The target is a DUF559 domain-containing protein from Thermomonosporaceae.

Target sequence, possibly a single domain: MGFPRPQTQVPAMGPRGERLYVDLGYEAFRVGLEYDGERHHTGRANRARDERRRRWLATEMGWEIIPVTKDFLARPVPYLEALLTALLQRGWNPDGTTMDHIATRLSRRRR

Starting nanobody, numbered sequentially along the chain: QVQLVESGGGLVQAGGSLTLSCVASGRTSSIKQMGWFRQAPGKEREFVAAIYLIGGYTNYADSVKGRFTISRDDAKNTVYLQMNSLKPEETAVYYCAASRSWVRLDSPEDADYWGQGTQVTVSS

Modelled complex:
Amino acid sequence: MGFPRPQTQVPAMGPRGERLYVDLGYEAFRVGLEYDGERHHTGRANRARDERRRRWLATEMGWEIIPVTKDFLARPVPYLEALLTALLQRGWNPDGTTMDHIATRLSRRRR
Amino acid sequence: QVQLVESGGGLVQAGGSLTLSCVASGRTSSIKQMGWFRQAPGKEREFVAAIYLIGGYTNYADSVKGRFTISRDDAKNTVYLQMNSLKPEETAVYYCAASRSWVRLDSPEDADYWGQGTQVTVSS
């Protein structure tokens, strides 16, 4: 679609020097995508750990993590627009041809 | 809510130049694109030019390429349309438009906000 290729399991340093991971993302821009759906049936402690991890990544490590829910397959455009905005704001500098391809593909998907 | 206010319209001789301005105010952080459309008497509103507020990428109608330039001043929330080598058939009301989407702003239905318009009259 014209976006740069993401990495899986992108490493970041935690508050105690431990290794944390972002599910899918772009280390150079500190933009990530993580699934945030009902499948987090784990207990209250796991939800709290995930919330603390994401807060640390955002406030201290400068990450922007876009939550992706199960409606992505049916309605991807809002998520792709959020990704595009985040990448451009953080220094991704595509050429005009790449931007035209993305904008055209977003128009086709809105139909 | 976003308000768009155009200025700079007027009367100019064919071959002359004008600069239009559009100031955005209100909740402007959601705006991804700003641009210009025009409507001549008896015609439908047509695309002229647009610019992405992140990245600065521009698009122009074929009829104005090379003569018109769209630019922005982020500090003033202002977009400009420099119009050179104006032709009498470019006499129209020029409207500022804005979109909250990355979908290319090249049709009136893509705009979320409109200004009230400014008259440009090009005399022969």

All structures and binding outcomes described here are computed predictions, not measurements.

Round 1 makes Val103→Lys in the binder's CDR3, and the modelled interface deteriorates. Valine rests against the target's Leu106, Ser107 and Arg110, whereas lysine only grazes target Ala103 and Ser107. The binder shifts and loses hydrogen bonds to target Glu81 and Thr85. A positive charge may be unwelcome near the target's arginine-rich tail.

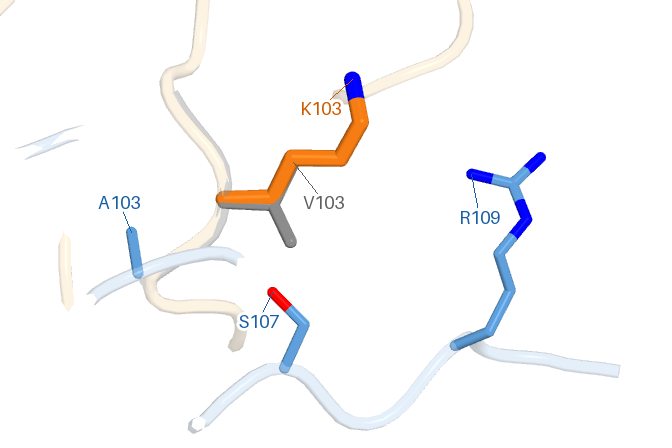
Val103→Lys near target Ala103, Ser107 and Arg109, with the old side chain gray (overlaid on the new pose), the new one orange and target residues blue. Each close-up shows one of several predicted models, with close polar atoms joined by dashes; the text follows the consensus of the predictions, so the two can differ.

Round 2 pairs Tyr52→Asp in CDR2 with Arg104→Leu in CDR3. The modelled interface deteriorates, and the binder cannot be placed reliably. Tyr52 has little contact to lose, but Arg104 makes a salt bridge to target Asp100 and a hydrogen bond to target Thr104. Leucine's side chain can do neither, although either mutation could be responsible.

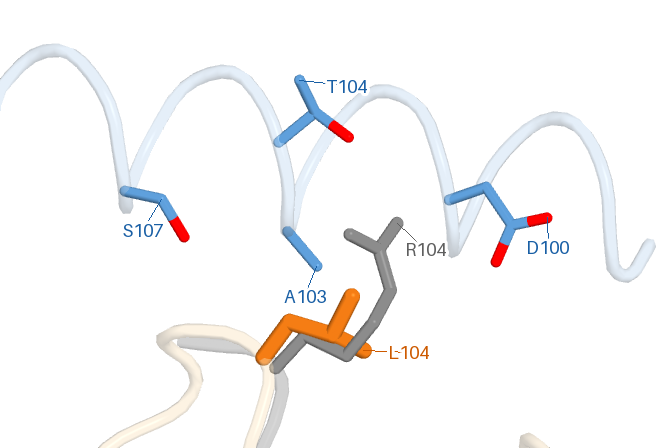
Arg104→Leu with target Asp100, Ala103, Thr104 and Ser107.

With Tyr52→Phe and Trp102→Ala in round 3, the modelled interface deteriorates sharply, again without a trustworthy pose. In the baseline, Trp102 of CDR3 lies across target Glu81, Leu84, Thr85, Leu88 and Met99. Stripping a large ring from this partly hydrophobic helical surface seems costlier than removing Tyr52's hydroxyl, but the two are not separated.

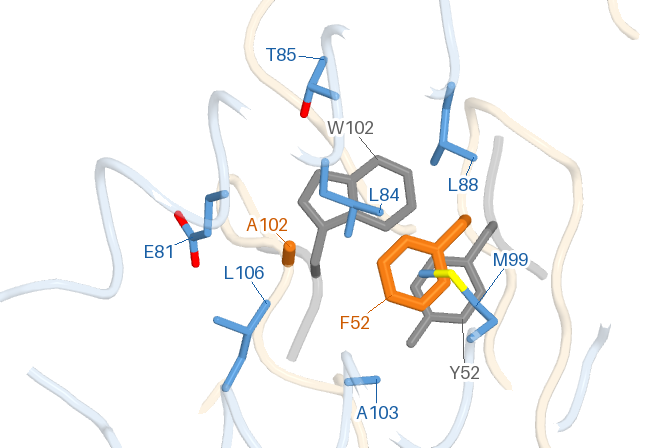
Trp102→Ala and Tyr52→Phe with target Glu81, Leu84, Thr85, Leu88 and Met99.

Round 4 tries Val103→Ala, and the modelled interface improves. Alanine gives up target Arg110 but stays against Leu106 and Ser107. The binder's neighbouring Arg104 now leans on target Thr104 and makes a backbone hydrogen bond to Ser107, suggesting that the loop settles more comfortably. This design becomes the baseline.

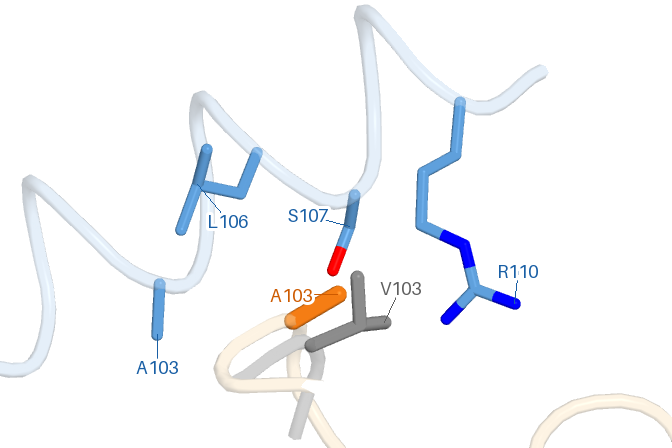
Val103→Ala with target Ala103, Leu106, Ser107 and Arg110.

Asn59→His in CDR2, round 5, leaves the modelled interface essentially unchanged. Asparagine only brushes target Asp100 and histidine finds no lasting partner, so the position appears peripheral. The baseline keeps asparagine.

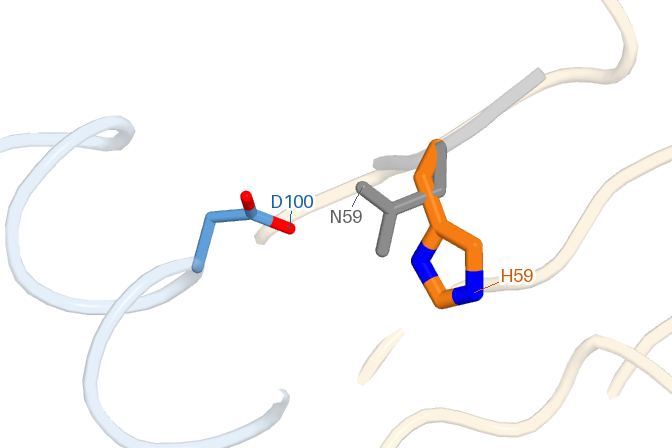
Asn59→His near target Asp100.

In round 6, Arg104→Gly makes the modelled interface deteriorate. The backbone hydrogen bond to target Ser107 survives, but the salt bridge to Asp100 and the contacts with target Ala103 and Thr104 disappear. As a lone mutation, it indicates that the side chain itself matters, probably for both charge and reach.

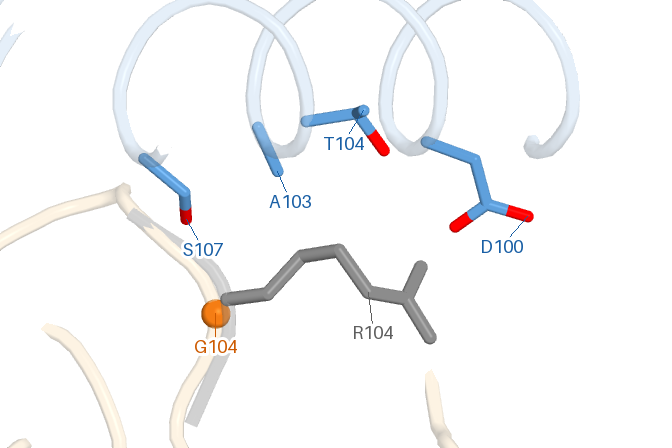
Arg104→Gly with target Asp100, Ala103, Thr104 and Ser107.

Round 7 combines Trp102→Leu with Ala103→Arg, and the modelled interface deteriorates severely. Leucine reaches target Leu84 and Thr85 but not Leu88 or Met99. The arginine forms a salt bridge with target Glu81, yet this does not rescue the pair. A new charge pair may be poor compensation for lost hydrophobic coverage.

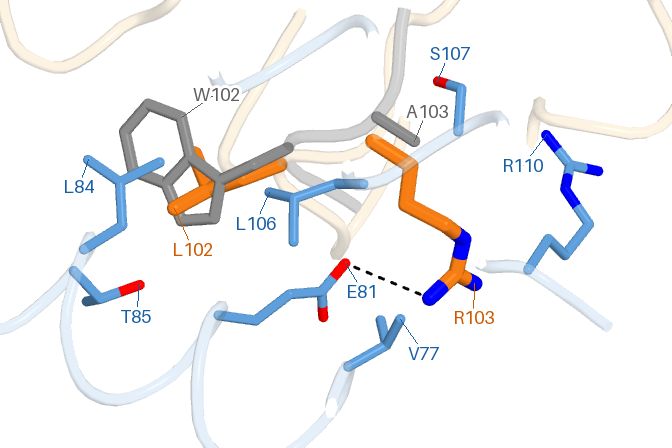
Trp102→Leu and Ala103→Arg with target Glu81, Leu84, Thr85 and Leu106.

Round 8 brings Tyr57→Val in CDR2 and Ser101→His in CDR3. The modelled interface deteriorates. Valine still meets target Pro94 and Met99, but loses Gly96 and tyrosine's hydrogen bond to the Pro94 backbone. Serine hydrogen-bonds to target Glu81 and Arg110, while histidine keeps only Arg110. The pose also shifts, making blame hard to assign.

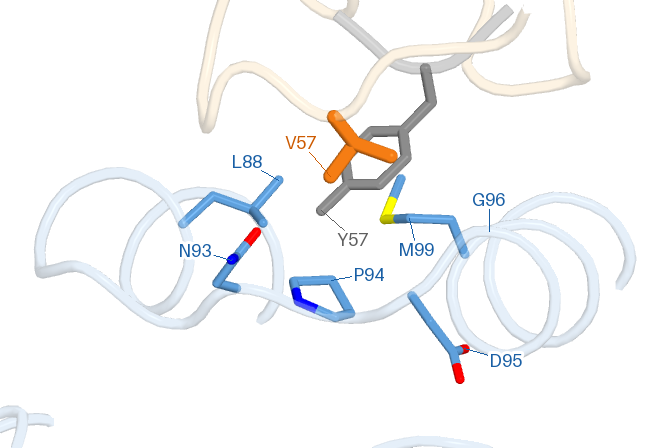
Tyr57→Val with target Asn93, Pro94, Gly96 and Met99.

Under Tyr57→Lys alone, in round 9, the modelled interface deteriorates. Lysine preserves the hydrogen bond to target Pro94's backbone and touches Asp95, but gives up tyrosine's packing against Pro94, Gly96 and Met99. The binder's Ser101 also loses target Glu81. Nonpolar contact at position 57 therefore seems more valuable than its hydrogen bond.

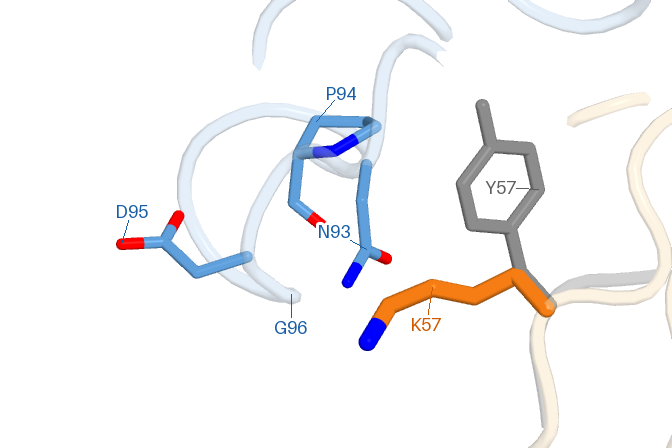
Tyr57→Lys with target Pro94, Asp95 and Gly96, the old binder overlaid on the new pose.

Round 10 makes Tyr52→Leu and Ala103→Arg, and the modelled interface deteriorates markedly. Leucine only skims target Leu88 and Met99, while arginine drops alanine's contacts with target Leu106 and Ser107 and finds no stable replacement. Together with rounds 1 and 7, this argues against positive charge at binder position 103, though arginine is never tested alone.

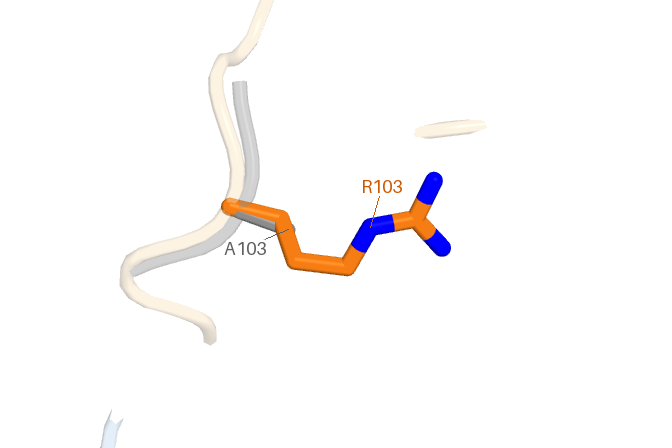
Ala103→Arg, with the old binder overlaid on the new pose and no target residue near enough to draw.

Tyr57→Ser and Glu109→Asp, in round 11, cause the modelled interface to deteriorate steeply. Position 109, in CDR3, has no persistent target contact with either acid. Serine loses target Pro94 and hardly reaches Gly96 and Met99, so the uncovered patch is the likelier cause.

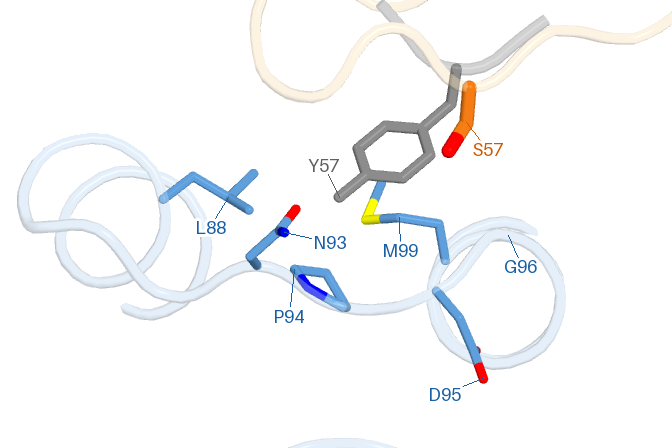
Tyr57→Ser with target Pro94, Gly96 and Met99.

Round 12 joins Ser101→His to Arg104→Lys, and the modelled interface holds roughly steady. Here histidine retains serine's hydrogen bonds to target Glu81 and Arg110. Lysine reproduces arginine's contacts, including the salt bridge to target Asp100, which suggests that either long, positive side chain can serve. Neither mutation is carried forward.

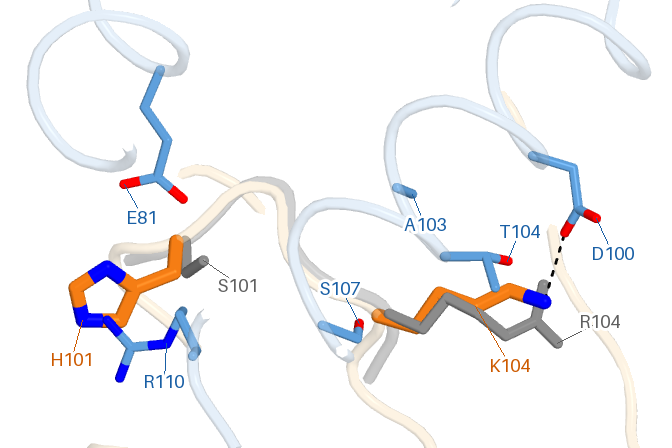
Arg104→Lys and Ser101→His with target Glu81, Asp100, Thr104 and Arg110.

In round 13, Ser101→His comes with Lys32→Thr in CDR1, and the modelled interface deteriorates. Threonine loses lysine's faint contact with target Thr85. Histidine lies against target Arg110 without hydrogen-bonding to it or to Glu81. Those missing bonds may explain the difference from round 12, although the CDR1 change could contribute.

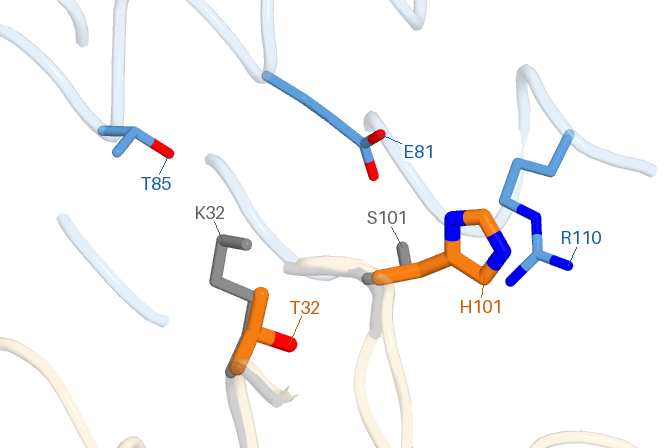
Ser101→His and Lys32→Thr with target Glu81, Thr85 and Arg110.

Round 14 tests Ser101→Ile by itself. The modelled interface deteriorates greatly. Isoleucine touches target Glu81 and Arg110, but its side chain cannot hydrogen-bond to either. A branched hydrocarbon probably fits badly between these charged groups.

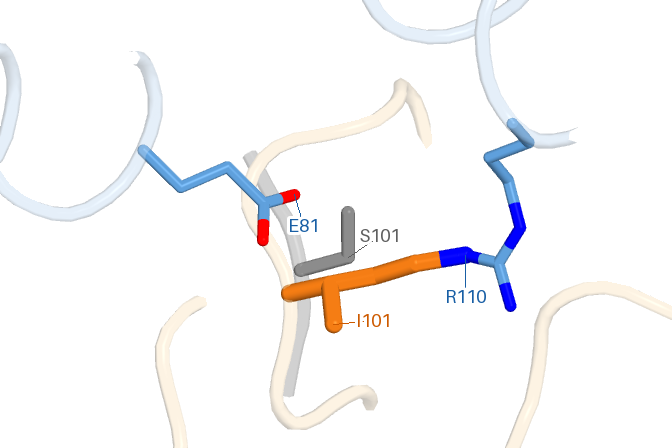
Ser101→Ile with target Glu81 and Arg110.

With Tyr57→Leu and Ala103→Phe in round 15, the modelled interface improves. Leucine gives up the backbone hydrogen bond but nestles against target Asn93, Pro94 and Met99. The pose shifts, and phenylalanine lies along target Asp100, Ala103, Thr104 and Arg110, in place of alanine's contacts with Leu106 and Ser107.

The binder's Ser101 loses its hydrogen bond to target Glu81. Binder Trp102 loses its bond to target Thr85 and now engages Glu81 through its side chain instead of its backbone, while binder Ile54 gains contact with Thr85. Better packing plausibly outweighs the lost bonds, but neither mutation can be credited alone. Both enter the baseline.

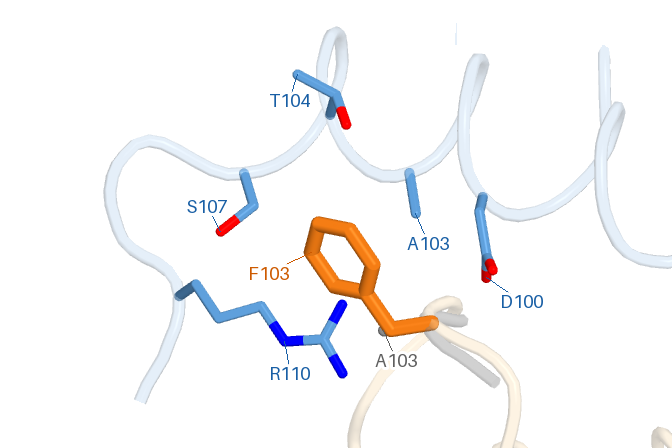
Ala103→Phe with target Asp100, Ala103, Thr104 and Arg110, the old binder overlaid on the new pose.

Round 16 introduces Asn59→Met and Trp102→Arg. The modelled interface deteriorates drastically, and no dependable pose emerges. Asn59 has no stable target contact in the baseline, whereas Trp102 covers target Leu84, Leu88, Met99, Ala103 and Leu106. Placing a charge in that hydrophobic patch is the more likely problem.

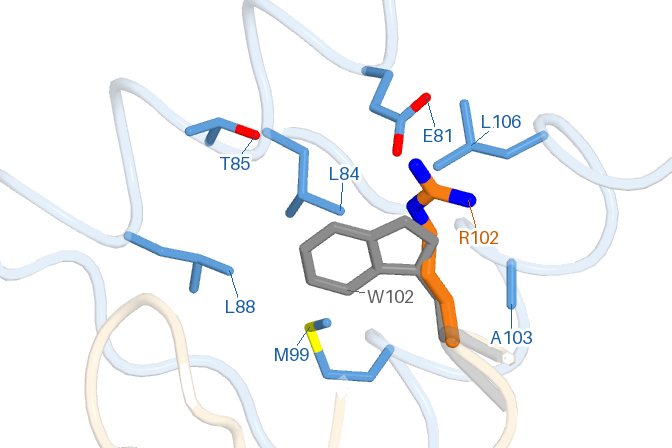
Trp102→Arg with target Leu84, Leu88, Met99 and Leu106, the variant overlaid on the earlier pose.

Round 17 applies Ile54→Tyr in CDR2 and Arg104→His, and the modelled interface deteriorates heavily. Tyrosine touches the same target residues as isoleucine: Thr85, Leu88 and Gln89. The shorter, mostly neutral histidine hydrogen-bonds to target Asp100 but loses the salt bridge and arginine's hold on Gly96. Binder Leu57 and Phe103 also lose contacts. The missing charge is a plausible cause, though tyrosine's bulk may contribute.

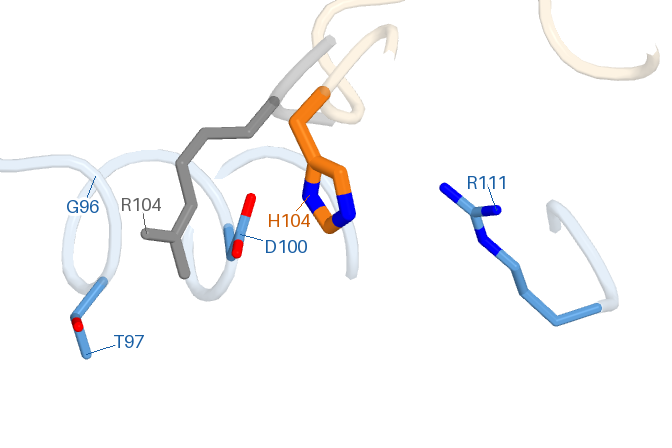
Arg104→His with target Gly96, Thr97, Asp100 and Arg111.

The best design comes from round 15 and differs from the start by Tyr57→Leu and Val103→Phe. Its modelled interface is greatly improved over the starting one, though predicted with only moderate confidence.

Final sequence: QVQLVESGGGLVQAGGSLTLSCVASGRTSSIKQMGWFRQAPGKEREFVAAIYLIGGLTNYADSVKGRFTISRDDAKNTVYLQMNSLKPEETAVYYCAASRSWFRLDSPEDADYWGQGTQVTVSS

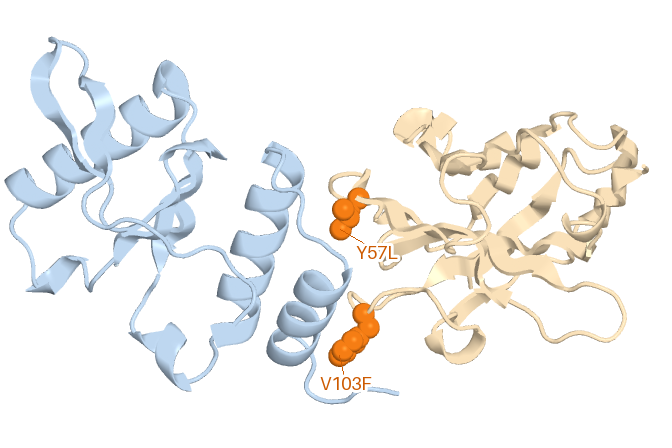
The final complex, with the target pale blue, the binder pale orange and side chains that differ from the start as orange spheres.

The predictions favor a hydrophobic centre with polar contacts around it. Binder Trp102 covers the target's Leu84, Leu88, Met99 and Leu106, and every design replacing it fares much worse, though always alongside another mutation. Binder position 104 favors a long, positive side chain facing target Asp100. Position 57 favors a sizeable hydrophobic residue against target Pro94 and Met99, and position 103 an uncharged one, with leucine and phenylalanine the best pair tried. In the final model, binder Tyr52 and Ile54 extend the packing, and binder Asp110 forms salt bridges with target Arg110 and Arg111.

The predictions disfavor shrinking or charging binder position 102, removing the charge at 104, placing lysine or serine at 57, and adding positive charge at 103. They also favor keeping position 101 polar, since isoleucine fares badly there, even though serine's hydrogen bond to target Glu81 is dispensable in the final pose.